Designing a minibinder against bacterial GDP-mannose mannosyl hydrolase

This site on bacterial GDP-mannose mannosyl hydrolase asks a binder to cover nonpolar side chains that lie among charged residues and exposed loop backbone. Burying the nonpolar surface is generally favorable, but any polar group buried along with it loses water and needs a new partner. Every structure and outcome described here is a computational prediction, and none has been measured.

Target sequence: MAVVTGVGVIIVNPQGEILLGKRCGRHAPFWSIPGGHLDAGETFEQCAQREIAEETGLLIDAPRFVGVSNNLQTWRAEGKHTVSVCLQVAHPGGQAELKEPDKCAEWRWCSPEHLPEPHFEASRTAIRLWLSGQAYLPNA

Starting minibinder, 65 residues: MAKKKRSAFYRKLSKEKKVEFLLWAESTVDKAIERAKKKKGKASEKQLKAREKAKEEVIEALKEL

Backbone model:
């Protein structure tokens, strides 16, 4: 039973909207920011670039640190424990593509203050960190 | 809708924070434009056009300040 490091990426456009994906399959119909697990030997920035390219086809650059979340709700619900490094990046232009259609049904630009539901708690926490400017929110 | 609306997140930023945010966005898009110009032949023309459109959106937002 291992604790896994994830990287979540808040991609923000000039209107102040963020990119969210609607999951299909196992986690349908939850919404979340894009991201994934850190591979051995990657920096957080390399992980972010790789995962975003794989999922959306977007080529991001120079993400900035937002904060960290200890995702205990997912542990309690699913028996999987991740710690997420949360990053932000300005949208580089172009459209997000459904590169992994078996995992994601839709990309949508959303107001971070009006999140679509249901929403993954790790993603909600990342957005809360971003909006508040706090690097960490303690678990209950 | 063709109308560009700003999120509540953006609207709540002070003017100084809006400038900081938009300059960051402009820098990101400028780097993306330069990389697309250096690549030959591929999807670079489509990407360049999309990135130039993104730049126009940042400039429009700056003009609103």
């Amino acid at each position: 039973m291992a604790v896994v490091t994830g990287v979540g990426v808040i991609i923000v456009n000039p209107q102040g909207e963020i990119l969210l994906g609607k999951r299909c399959g196992r986690h349908a119909p939850f919404w979340s920011i894009p991201g994934g697990h850190l591979d051995a030997g990657e920096t957080f920035e390399q992980c972010a670039q790789r995962e975003i390219a794989e999922e959306t086809g977007l080529l991001i650059d120079a993400p900035r640190f937002v904060g960290v979340s200890n995702n205990l709700q997912t542990w309690r619900a699913e028996g999987k424990h991740t710690v997420s490094v949360c990053l932000q990046v300005a949208h580089p232009g172009g459209q997000a593509e459904l590169k992994e259609p078996d995992k994601c049904a839709e990309w949508r630009w959303c107001s971070p203050e009006h999140l679509p539901e249901p929403h993954f708690e790790a993603s909600r926490t990342a957005i809360r960190l971003w909006l508040s400017g706090q690097a960490y929110l303690p678990n209950a | 809708m063709a109308k560009k609306k700003r999120s509540a997140f953006y609207r709540k930023l002070s003017k100084e924070k809006k400038v900081e945010f938009l300059l960051w966005a402009e820098s990101t898009v400028d780097k993306a434009i330069e990389r697309a110009k250096k690549k030959k032949g591929k999807a670079s023309e489509k990407q360049l056009k999309a990135r130039e459109k993104a730049k126009e959106e940042v400039i429009e937002a700056l003009k609103e300040l």

In the starting model, Ser7 in the binder's opening loop hydrogen bonds to the backbone of target Gln15 and Gly16. Binder Phe9, in helix 1, lies against target Gly16, Pro112, Trp130 and Leu131. Along binder helix 2, Phe21 meets target Val12 and Pro14, Trp24 spreads across the target's strands, and Thr28 rests on target Ala90. Each mutant is compared with the parent, the best design at that point.

1. With serine in place of Thr28 in binder helix 2, the mutant ranks lower. Threonine sits against target Ala90, whereas serine only grazes Ala90 and Asp61. Elsewhere, binder Arg6 gains a hydrogen bond to the backbone of target Pro14, and binder Phe9 loses contact with target Gly16. Serine keeps the hydroxyl but lacks the methyl group, so the likely cost is poorer nonpolar contact.

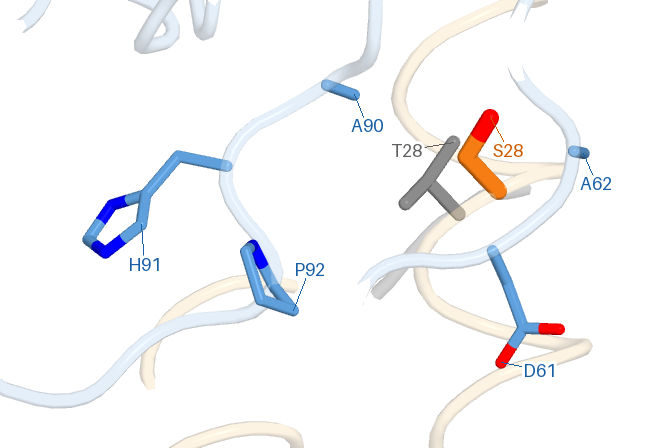
Serine (orange) in place of binder Thr28 (gray), with target Asp61, Ala90 and Pro92 among the residues in blue. Here and below, any dashes link polar atoms that lie close in one sampled model; a bond that most other predictions lack is treated as absent in the text.

2. Threonine in place of Ser7, in the binder's opening loop, gives a mutant predicted to bind more tightly. It preserves serine's hydrogen bonds to the backbone of target Gln15 and Gly16 and its contact with Gly16 and Ser111, while also reaching target Glu17 and Pro112. Binder Phe9 gains a backbone hydrogen bond to target Glu113, and binder Lys12 loses its salt bridge to that residue. The added methyl probably fills spare room without disturbing the polar pairing. This mutant becomes the parent.

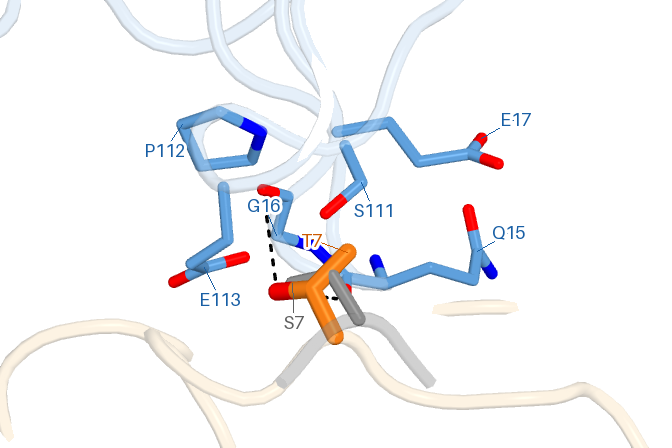
Threonine in place of binder Ser7, with target Gln15, Gly16, Glu17, Ser111 and Pro112.

3. Arginine in place of Lys12, in binder helix 1, leaves the ranking about the same. The parent's lysine has no lasting contact with the target, while arginine restores the salt bridge to target Glu113. An exposed charge pair competes with water, which may explain the lack of benefit. Lys12 stays.

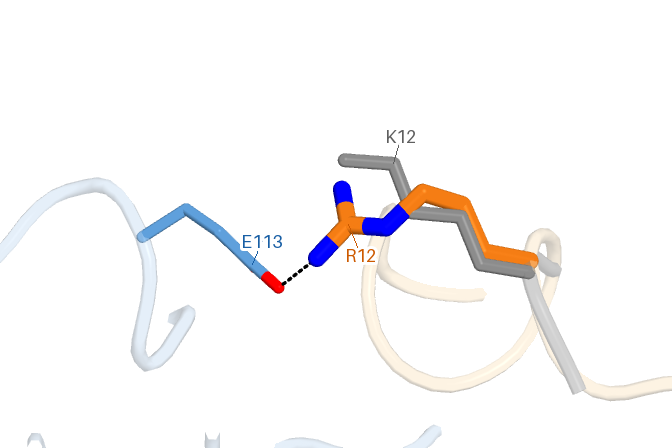
Arginine in place of binder Lys12, with target Glu113.

4. Histidine in place of Arg6, in the binder's opening loop, is expected to neither help nor hurt. Arginine brushes target Pro14 and Gln15, and histidine settles more closely against Gln15. That extra contact seems to be worth little, and the parent is kept.

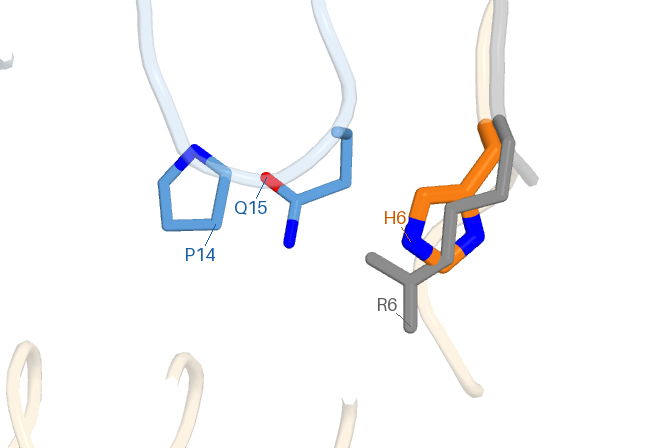
Histidine in place of binder Arg6, with target Pro14 and Gln15.

5. The mutant with arginine in place of Leu22, in binder helix 2, ranks far lower. Leucine makes only glancing contact with target Pro14, yet with arginine the binder can no longer be placed reliably on the target. So small a contact does not explain the loss. Leucine may instead support the binder's own fold, in a spot that tolerates charge poorly.

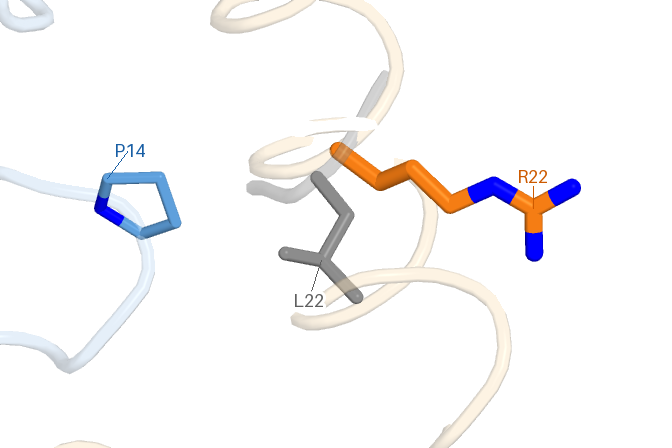
Arginine in place of binder Leu22, with target Pro14.

6. Threonine in place of Phe21, also in binder helix 2, is expected to hurt badly. The parent's ring covers target Val12 and Pro14, and the mutant has no dependable docked position. A small, partly polar side chain presumably cannot cover this nonpolar patch.

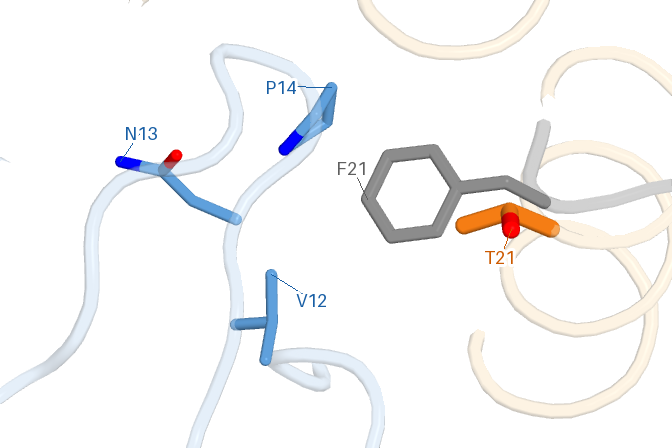
Threonine in place of binder Phe21, with target Val12, Asn13 and Pro14.

7. With valine in place of Phe9 in helix 1, the binder is predicted to bind far more weakly. Valine keeps the backbone hydrogen bond to target Glu113 and touches target Pro112, Glu113 and Leu131, but gives up the ring's contacts with target Gly16 and Trp130. Binder Trp24 also loses target Val12. Valine appears too short to stand in for the ring, and its effect may spread along the interface.

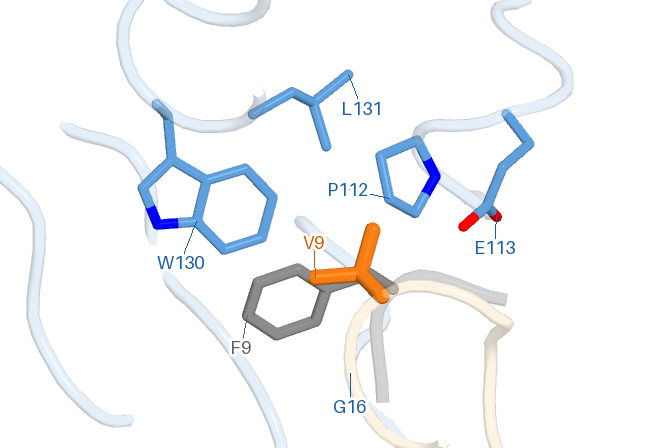
Valine in place of binder Phe9, with target Gly16, Pro112, Glu113, Trp130 and Leu131.

8. The ranking hardly moves with leucine in place of Glu57, in binder helix 3. Glutamate skims target Gln15, and leucine skims target Pro14. The position seems too peripheral for its charge or hydrophobicity to matter much, and Glu57 stays.

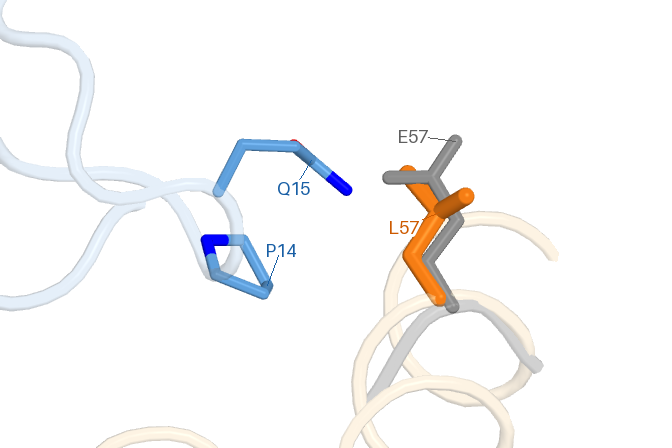
Leucine in place of binder Glu57, with target Pro14 and Gln15.

9. Valine in place of Ala32, in binder helix 2, ranks about level with the parent. Alanine touches target Pro92, and valine adds target Leu59 and Ile60. Binder Lys31 also meets target Asp61, while binder Arg35 hydrogen bonds to the backbone of target Ile60. The contacts do not explain why nothing is gained, though valine's weaker preference for helices could offset them. The replacement is not carried forward.

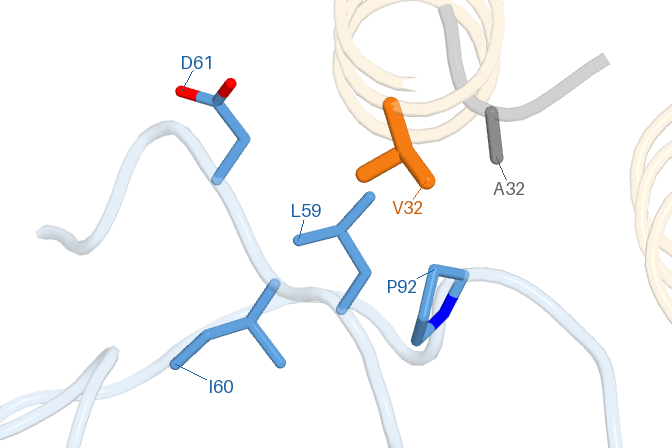
Valine in place of binder Ala32, with target Leu59, Ile60, Asp61 and Pro92.

10. Proline in place of Phe21, in binder helix 2, ranks far lower. As with threonine here, the ring that covers target Val12 and Pro14 is gone and the binding mode becomes uncertain. Proline may also distort the helix, since it lacks a backbone amide hydrogen, but loss of the large nonpolar side chain is the explanation that fits both mutants.

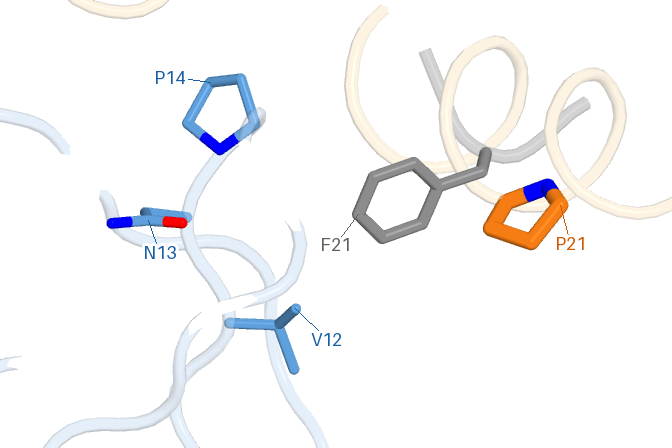
Proline in place of binder Phe21, with target Val12, Asn13 and Pro14.

11. Alanine in place of Phe9, in binder helix 1, is expected to hurt. The backbone hydrogen bond to target Glu113 survives, but the contacts with target Gly16, Trp130 and Leu131 vanish, and binder Trp24 again loses target Val12. Both replacements at this position point to the value of the ring. Alanine costs less than valine despite touching less of the target, a difference the contacts leave unexplained.

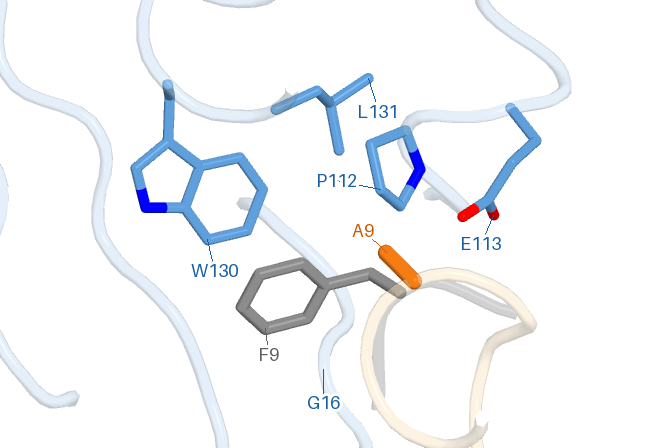
Alanine in place of binder Phe9, with target Gly16, Glu113, Trp130 and Leu131.

12. With glutamine in place of Thr28 in helix 2, the binder is predicted to bind much more weakly. In this parent, threonine contacts target Ala90 and Pro92, while glutamine retains only Ala90. That loss alone seems small for so large a drop. Taken with the serine result, it suggests a snug space that suits threonine's compact, branched shape better than either a smaller or a longer polar side chain.

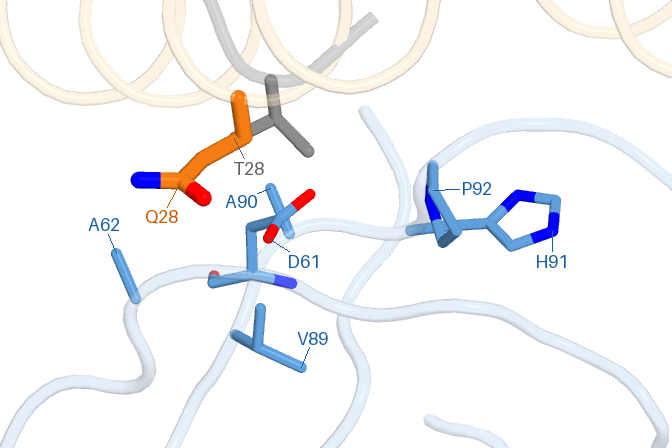
Glutamine in place of binder Thr28, with target Asp61, Ala90, His91 and Pro92.

13. The mutant carrying aspartate in place of Trp24, in binder helix 2, ranks lower. Tryptophan lies across target Val12, Arg64, Gln88, Val89 and Ala90. Aspartate exchanges all of this for a salt bridge with target Arg64. The charge pair apparently cannot repay the loss of the broad surface that the indole ring covers.

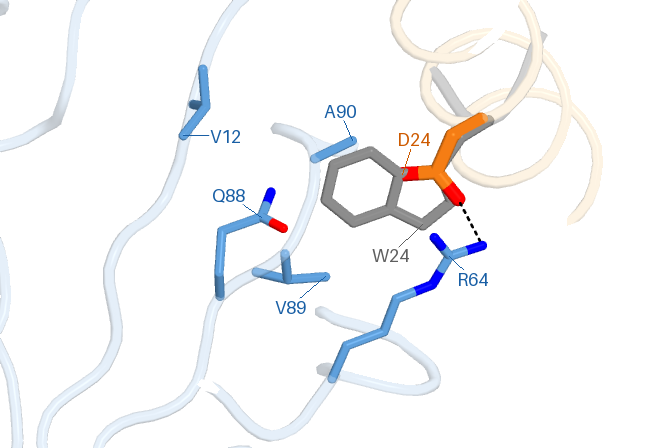
Aspartate in place of binder Trp24, with target Val12, Arg64, Gln88, Val89 and Ala90.

14. Serine in place of binder Thr28, now in the parent that carries Thr7, again ranks lower. Close contact with target Ala90 and Pro92 gives way to a light touch on Asp61 and Ala90. Binder Arg51 picks up target Leu59 without making up the difference. The same result in both backgrounds supports a role for threonine's methyl group.

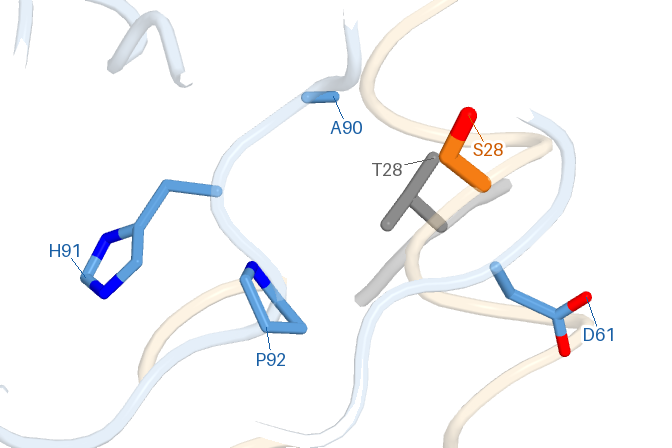
Serine in place of binder Thr28, with target Asp61, Ala90, His91 and Pro92.

15. Methionine in place of Arg51, in binder helix 3, ranks higher. Arginine lies against target Gly93, whereas methionine rests on target Pro92. Nearby, binder Lys31 meets target Asp61, binder Ala32 meets target Ile60, and binder Gln47 hydrogen bonds to the backbone of target Gly57. Binder Val29 loses target Pro92, and binder Arg35 loses its salt bridge with target Asp61. A flexible nonpolar side chain plausibly suits the proline ring, although the surrounding shifts may contribute. This mutant becomes the parent.

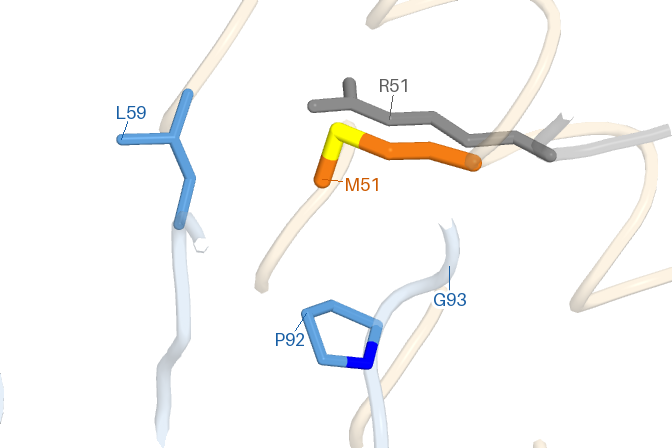
Methionine in place of binder Arg51, with target Leu59, Pro92 and Gly93.

16. Predicted binding is essentially unchanged with methionine in place of Leu13, in the loop after binder helix 1. Neither side chain keeps in contact with the target, and both are nonpolar and similar in size, so the interface probably feels little difference. Leu13 stays.

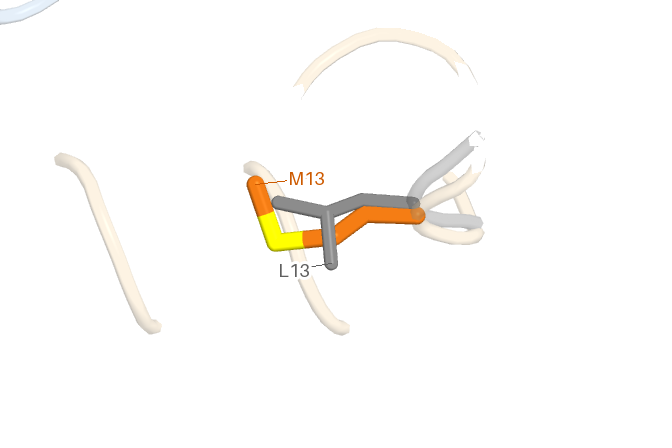
Methionine in place of binder Leu13, with no target residue close enough to be drawn.

The best design overall carries threonine in place of Ser7 and methionine in place of Arg51. It ranks far higher than the starting design, and its interface is predicted with confidence.

Final sequence: MAKKKRTAFYRKLSKEKKVEFLLWAESTVDKAIERAKKKKGKASEKQLKAMEKAKEEVIEALKEL

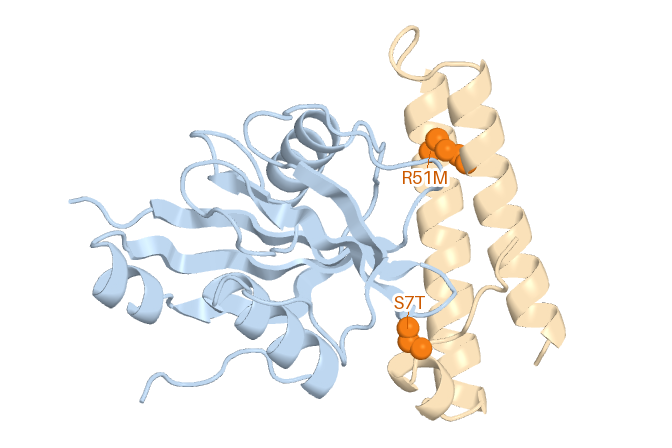
The whole final complex, with the target in pale blue, the binder in pale orange, and binder Thr7 and Met51 as orange spheres.

The predictions favor a binder that covers this target's nonpolar patches with large aromatic side chains: Phe9 against target Trp130 and Leu131, Phe21 against target Val12 and Pro14, and Trp24 across the strands around target Gln88 and Ala90. They favor threonine at binder position 7, where it combines hydrogen bonds to the target's loop backbone with close side-chain contact, and at position 28, where it fits against target Ala90. At binder position 51, beside target Pro92, they prefer methionine to arginine.

The replacements to avoid, by these predictions, are small side chains at the aromatic positions, serine or glutamine at binder position 28, and arginine in place of binder Leu22, even though that leucine scarcely meets the target. An added salt bridge or extra contact at the rim brings no clear predicted gain in itself, and a charge pair is a poor trade for broad aromatic contact.